Client: What is the target, and where does the binder sit?

Consultant: It is an anti-sigma factor antagonist from the Bacteroidota/Chlorobiota group. The binder, a nanobody, covers a helical surface with hydrophobic patches and charged edges, plus neighboring loops. All outcomes here are predicted from modeled complexes, not measured.

Client: These are the sequences, numbered sequentially rather than by an antibody scheme.

Target: MINITKESEKNIHIIKVEGDVDAASSIYLDKAISEALSLGQKRVLIDCNQLEYISSAGLGVFMSYIQDFENSDSRFVLFGLSDRVAGVFEILGLDQLLTIVKTKEEALIRVSNEI

Starting binder: QVQLQESGGGLVQPGGSLRLSCIASGRTSGIAIMGWFRQVPGKERTFVSGIYLPRDRTYYVNSVKGRFTISRDRAKNTVYLQMNSLKPEDTAVYYCAAFGEDSTEPYWGQGTQVTVSS

Here is the predicted structure of the unmutated complex.
Amino acid sequence: MINITKESEKNIHIIKVEGDVDAASSIYLDKAISEALSLGQKRVLIDCNQLEYISSAGLGVFMSYIQDFENSDSRFVLFGLSDRVAGVFEILGLDQLLTIVKTKEEALIRVSNEI
Amino acid sequence: QVQLQESGGGLVQPGGSLRLSCIASGRTSGIAIMGWFRQVPGKERTFVSGIYLPRDRTYYVNSVKGRFTISRDRAKNTVYLQMNSLKPEDTAVYYCAAFGEDSTEPYWGQGTQVTVSS
């Protein structure tokens, strides 16, 4: 079961992902990210504190948007991954290509920092 | 199960090009991601490039972006890595990997050696 909630804090768009992201549910994550891009959001956070499981299909969603965010000069930061889920990101090298931090506070700094 | 067979490695001069191929066989319908990794002796295997098959979306580590292109031939169950502008630091054994859509553990190929040397 997946649940996706969207919030705004000033100029920051926050996508909260809860539950499992697998082949069947990954479409909902995909839609949330694609909507943020199409609306021109420059600062996007993914709140992963309630993300319990992610499969390769789910990781593929994040992979799909790396170049799009680079091309649009947008900031894209994930936070709150459990150690187990973070290990899955490392297998595919996503920890090197995505900005992943531990806490929302760190994420807010990263997405706001121009240096 | 899924079996992966790489080919196309070899010896090439700096600035040269190679095209790697990876043929997937077996139960391939559930594969979500195919990718290329590389390994230098004494170091861990590192990610190079991947393709998310449902949407044909590709990504690359920064060191190869603009020089390498991953692609696939759906009819042949084959993924390619076109490697251009090769540098000595690209020298490694290149491995194909396939990731099942509901799994995080990949299937690996046997590897193919790429050597960039003058």

The first step makes two CDR3 mutations in the binder, F to N at position 99 and D to K at 102. What happens?

Consultant: Predicted affinity falls sharply. Originally, F99 rests on the target's I91 and L92, while D102 sits near the like-charged target D22, its backbone hydrogen bonding to target Y53. The mutant has no reliable modeled placement, so the cause is unclear.

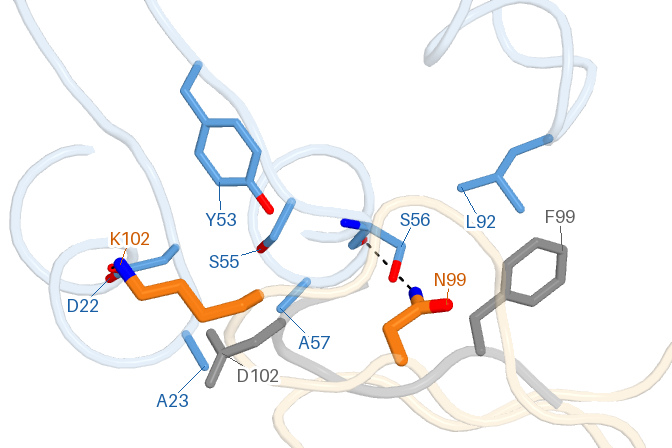
F to N at 99 and D to K at 102 near target D22, Y53 and L92, with old side chains gray, new ones orange and target residues blue. The close-ups each come from a single predicted structure, whose polar contacts are dashed; the text counts only contacts that most of the models share.

Client: What about A to P at position 32, in CDR1, with F to I at 99?

Consultant: This is expected to be a weaker binder. P32 settles against target S56, but I99 trades target I91 for S56, and CDR3 loses backbone hydrogen bonds to target S56 and A57. Disturbing that loop may be the cost. The starting design remains the current lead.

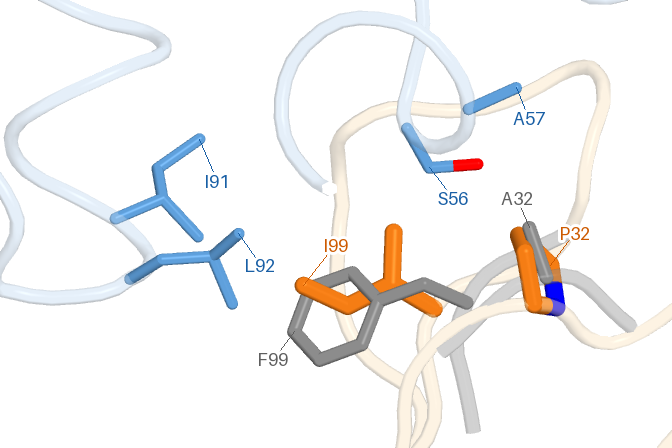
A to P at 32 and F to I at 99, with target S56, A57, I91 and L92.

Client: And G to R at position 100 in CDR3?

Consultant: Predicted affinity rises, making this the current lead. Either residue only grazes target S56, so direct contact doesn't explain it. Binder D102 no longer crowds target D22, which may ease repulsion.

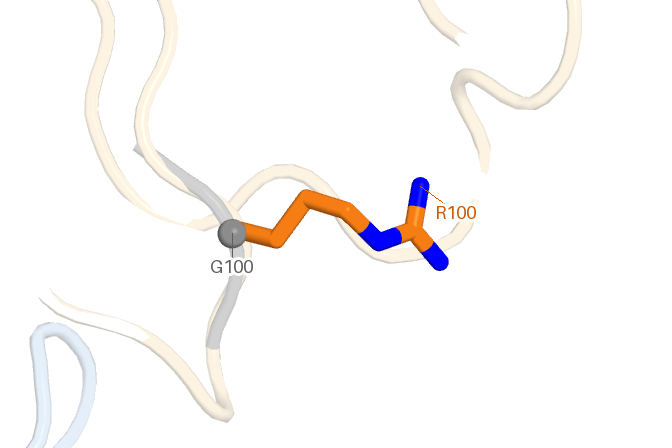
G to R at 100, with no target residue close enough to draw.

Client: Next come R to G at position 55 and Y to F at 59, in CDR2, and T to V at 104, in CDR3.

Consultant: Predicted affinity decreases, so these are dropped. Glycine forfeits R55's salt bridge to target D30 and hydrogen bond to target Y65. F59 keeps target M63 but loses L97. Those losses plausibly outweigh V104's added contact with target I91.

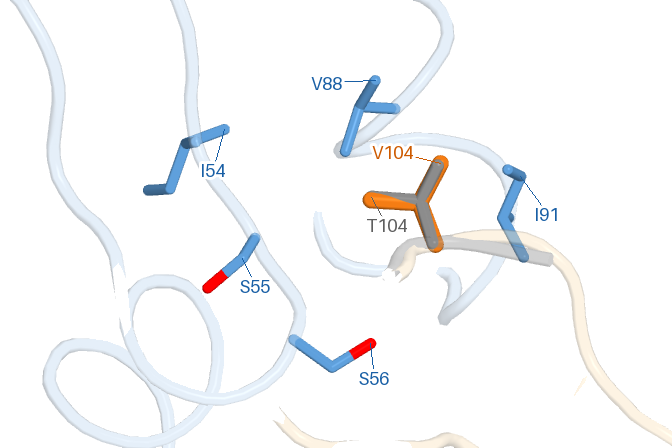
T to V at 104, with target S55, V88 and I91.

Client: How about Y to F at position 52, in CDR2, with Y to E at 59?

Consultant: The pair is expected to be a stronger binder and joins the current lead. F52 lies on target G60 as tyrosine does. E59 keeps target M63, exchanges L97 for I66 and Q67, and hydrogen bonds to Q67. That polar partner may help, though the mutations' effects can't be separated.

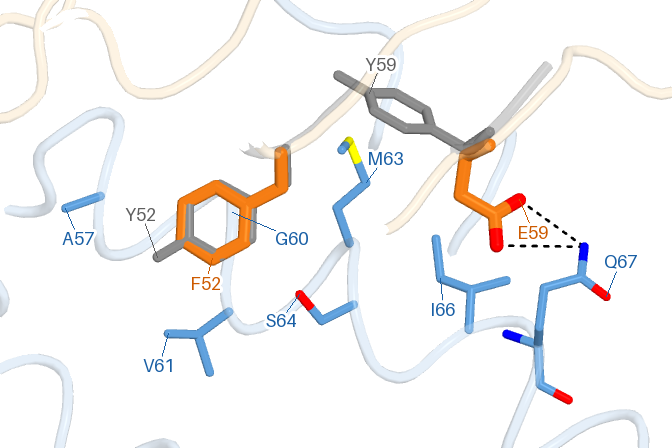
Y to F at 52 and Y to E at 59, with target G60, M63, I66 and Q67.

Client: Suppose we take E to Y at position 59 and F to L at 99.

Consultant: Predicted affinity falls steeply, and neither stays. Y59 regains target L97 but gives up I66 and Q67. L99 loses target I91, while framework residues F37 and F47 lose target I91 and L92, respectively. This suggests poorer coverage of the hydrophobic patch.

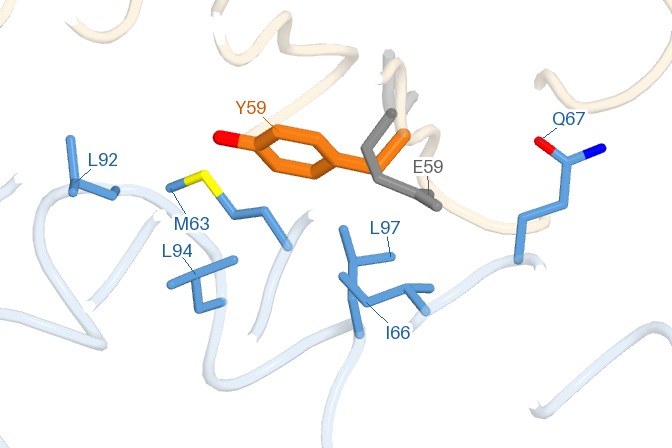
E to Y at 59, with target M63, I66, Q67 and L97.

Client: What of G to D at position 30 in CDR1, R to K at 57 in CDR2, and E to Q at 101 in CDR3?

Consultant: Predicted affinity increases, and all three carry forward. Binder position 30 makes no lasting contact either way. K57 keeps the salt bridge to target D68 but loses a hydrogen bond to target S64's backbone. Q101 preserves the contacts with target A23, S55 and A57. Binder E59 also loses target Q67, so the contacts leave this gain unexplained.

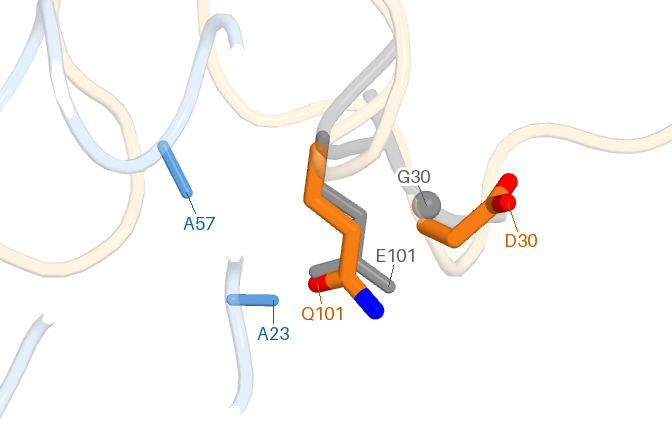
E to Q at 101 and G to D at 30, with target A23 and A57.

Client: Then A to S at position 32, with S to T at 103 in CDR3?

Consultant: Predicted affinity is about unchanged, so the current lead stands. S32 adds a hydrogen bond to target S56, which alanine's side chain cannot make. T103 keeps its backbone pairing with that residue but loses another hydrogen bond to it. The effects may cancel.

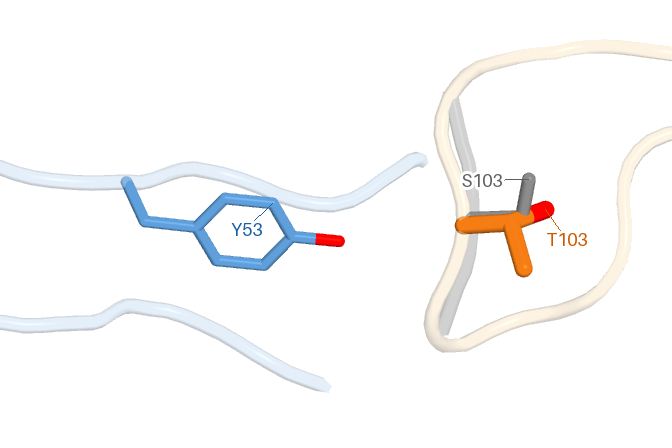
S to T at 103, with target Y53.

Client: And A to S at position 32 with R to K at 55?

Consultant: Here predicted affinity rises, giving a new current lead. S32 again bonds to target S56, now with S103 intact. K55 retains the salt bridge to target D30 and hydrogen bond to target S64, leaning on S64 instead of Y65. Binder F52 also spreads onto target A57 and V61, suggesting a snugger fit.

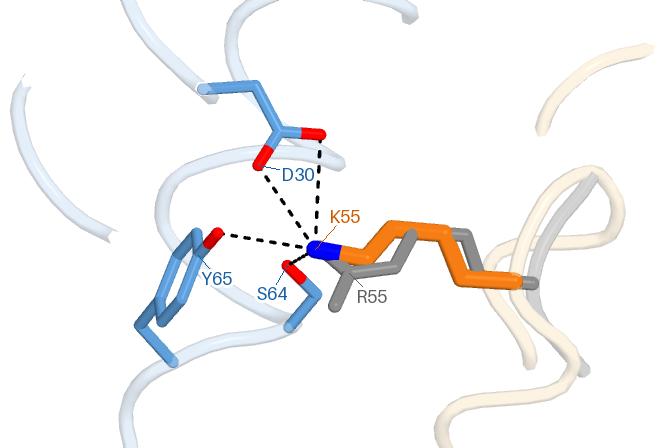
R to K at 55, with target D30, S64 and Y65.

Client: What follows from I to G at position 33, in CDR1, and F to L at 52?

Consultant: A much weaker binder is expected, and both are discarded. Glycine removes I33's packing against target S56 and L92. L52 keeps target G60 but swaps A57 and V61 for M63. The binder shifts and S32 loses its hydrogen bond, perhaps because that hydrophobic bulk holds it in place.

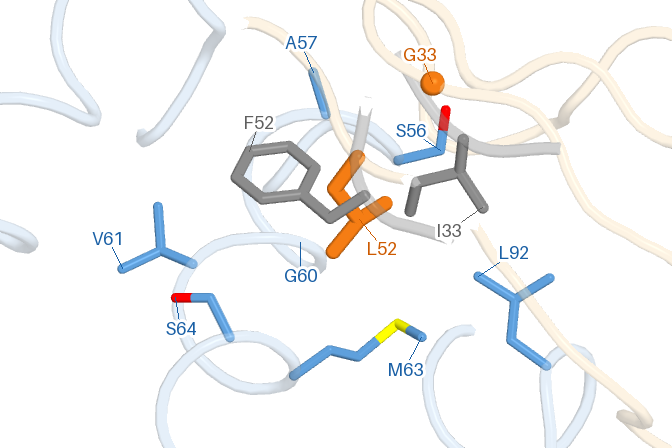
I to G at 33 and F to L at 52, with target S56, G60 and L92.

Client: How do F to Y at position 52 and E to Y at 59 fare?

Consultant: Predicted affinity decreases, leaving the current lead in place. Y59 adds target L94 and L97 and a hydrogen bond to target L92's backbone, but Y52 trades target A57 and V61 for M63, and binder F47 loses L97. More contacts evidently need not mean a better prediction.

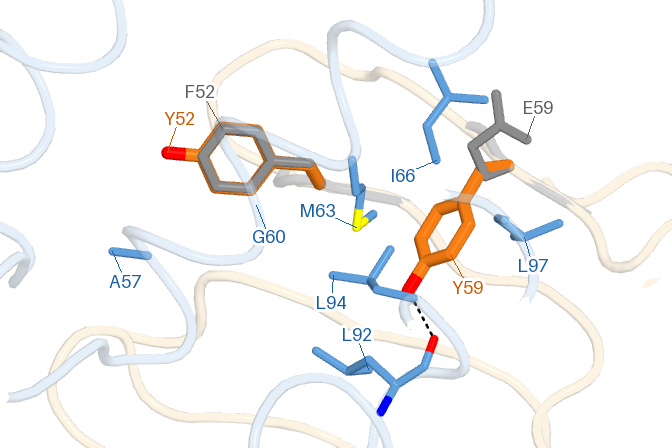
F to Y at 52 and E to Y at 59, with target G60, M63 and L97.

Client: Now S to R at position 32, with I to V at 51 and F to N at 52 in CDR2?

Consultant: Predicted affinity falls a long way, so none is kept. R32 loses the hydrogen bond to target S56, and position 51 only brushes target M63 either way. N52 bonds to target G60's backbone, probably a poor substitute for a ring covering A57, G60 and V61.

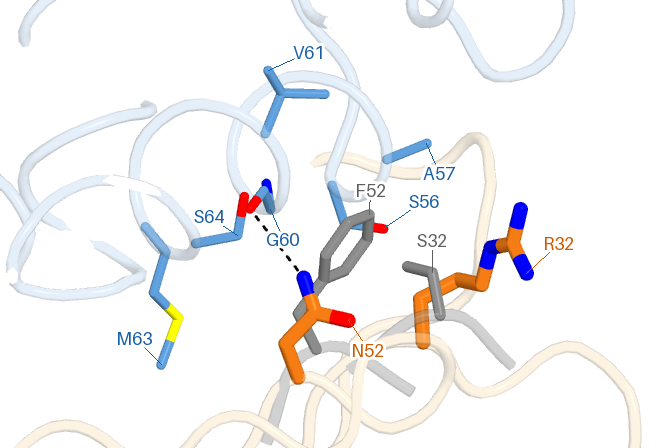
S to R at 32 and F to N at 52, with target S56, A57 and G60.

Client: What does S to F at position 32 do alone?

Consultant: Predicted affinity decreases sharply, and serine stays. F32 gives up the hydrogen bond to target S56 and rests on target A57, which binder F52 loses. The ring seems to crowd its neighbor.

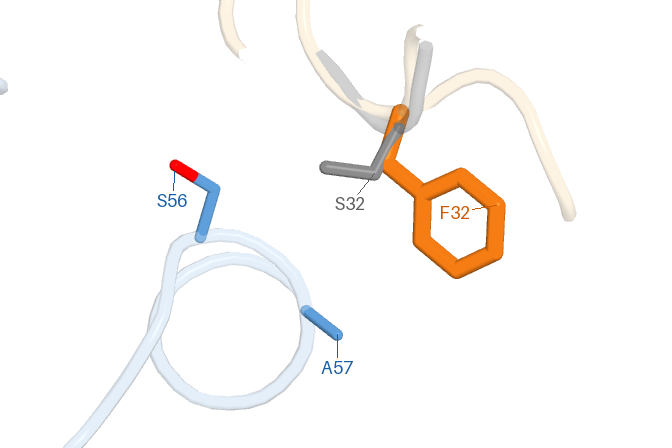
S to F at 32, with target S56 and A57.

Client: And S to G at position 32?

Consultant: It is expected to bind more weakly, so serine again stays. Glycine has no lasting target contact, and binder F52 again loses target A57. Small size alone seems insufficient without the hydroxyl that bonds to target S56.

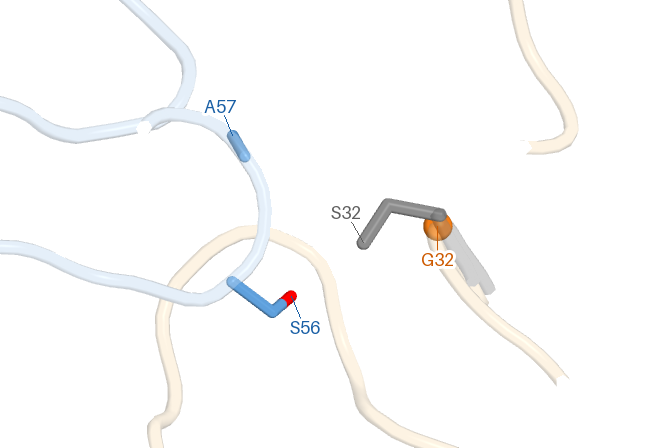
S to G at 32, with target S56 and A57.

Client: What about Q to Y at position 101?

Consultant: Predicted affinity falls, and glutamine is retained. Y101 keeps glutamine's contacts and adds packing on target A57, but binder F52 loses A57 and K55 stops packing on target S64. Again, a ring may compete with F52.

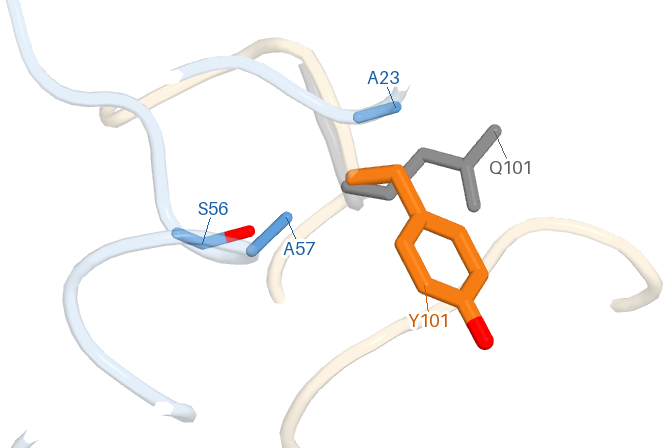
Q to Y at 101, with target A23, S56 and A57.

Client: Consider S to N at position 32 with I to Y at 33.

Consultant: The pair is expected to be a far weaker binder and is set aside. N32 preserves the hydrogen bond to target S56, but Y33 moves from S56 to M63 while keeping L92. Binder F47 loses target L92 and F52 loses target A57, so the larger side chains may disrupt neighboring packing.

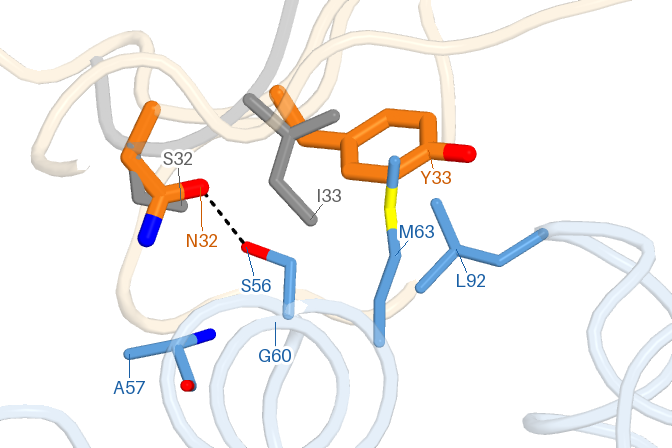
S to N at 32 and I to Y at 33, with target S56, M63 and L92.

Client: And F to V at position 52 with D to Q at 102?

Consultant: Predicted affinity decreases, so the current lead holds. Q102 removes the like charge beside target D22 and keeps the hydrogen bonds to target A23 and Y53. However, V52 trades target A57 and V61 for M63, and binder K55 loses target D30 and S64, which may outweigh any relief.

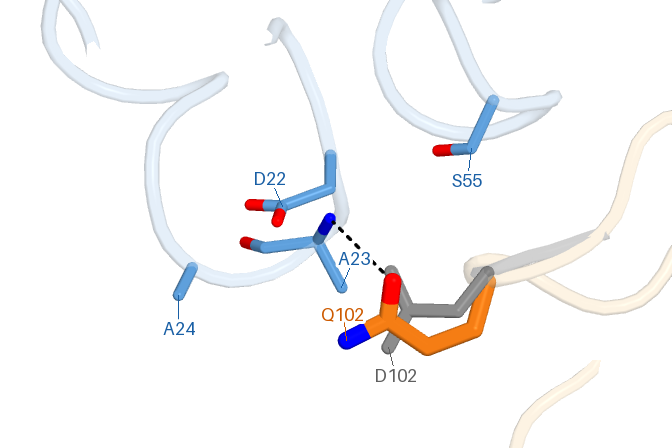
D to Q at 102, with target D22, A23 and S55.

Client: Which design is best overall?

Consultant: The lead from step nine, predicted to bind far more strongly than the start: QVQLQESGGGLVQPGGSLRLSCIASGRTSDISIMGWFRQVPGKERTFVSGIFLPKDKTEYVNSVKGRFTISRDRAKNTVYLQMNSLKPEDTAVYYCAAFRQDSTEPYWGQGTQVTVSS

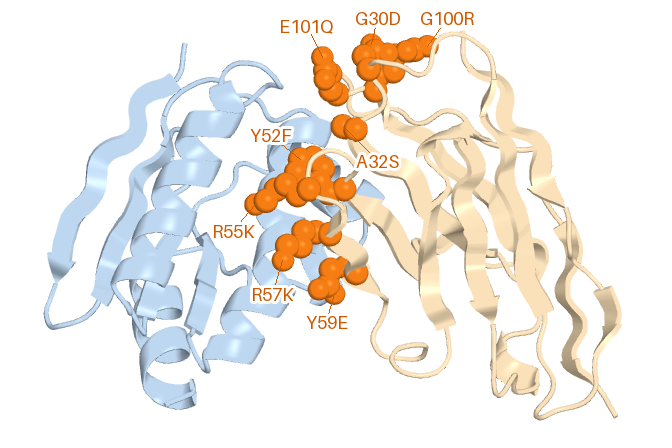
The final complex, with the target pale blue, the binder pale orange and side chains differing from the start as orange spheres.

Client: So what does this target want?

Consultant: The predictions favor hydrophobic cover for target I91, L92 and L97, supplied by binder I33, F37, F47 and F99, and phenylalanine at 52 across target A57, G60 and V61. They favor serine at 32, hydrogen bonding to target S56, and positive charges at 55 and 57 facing target D30 and D68. The best modeled design also has E59 against target M63 and I66, and a CDR3 whose backbone bonds to target Y53, S55, S56 and A57. There, arginine is preferred to glycine at 100.

The predictions disfavor glycine or phenylalanine at 32 and tyrosine at 101. Replacing I33, F52 or F99, or removing the charge at 55, also looks risky, though that evidence comes only from combined mutations.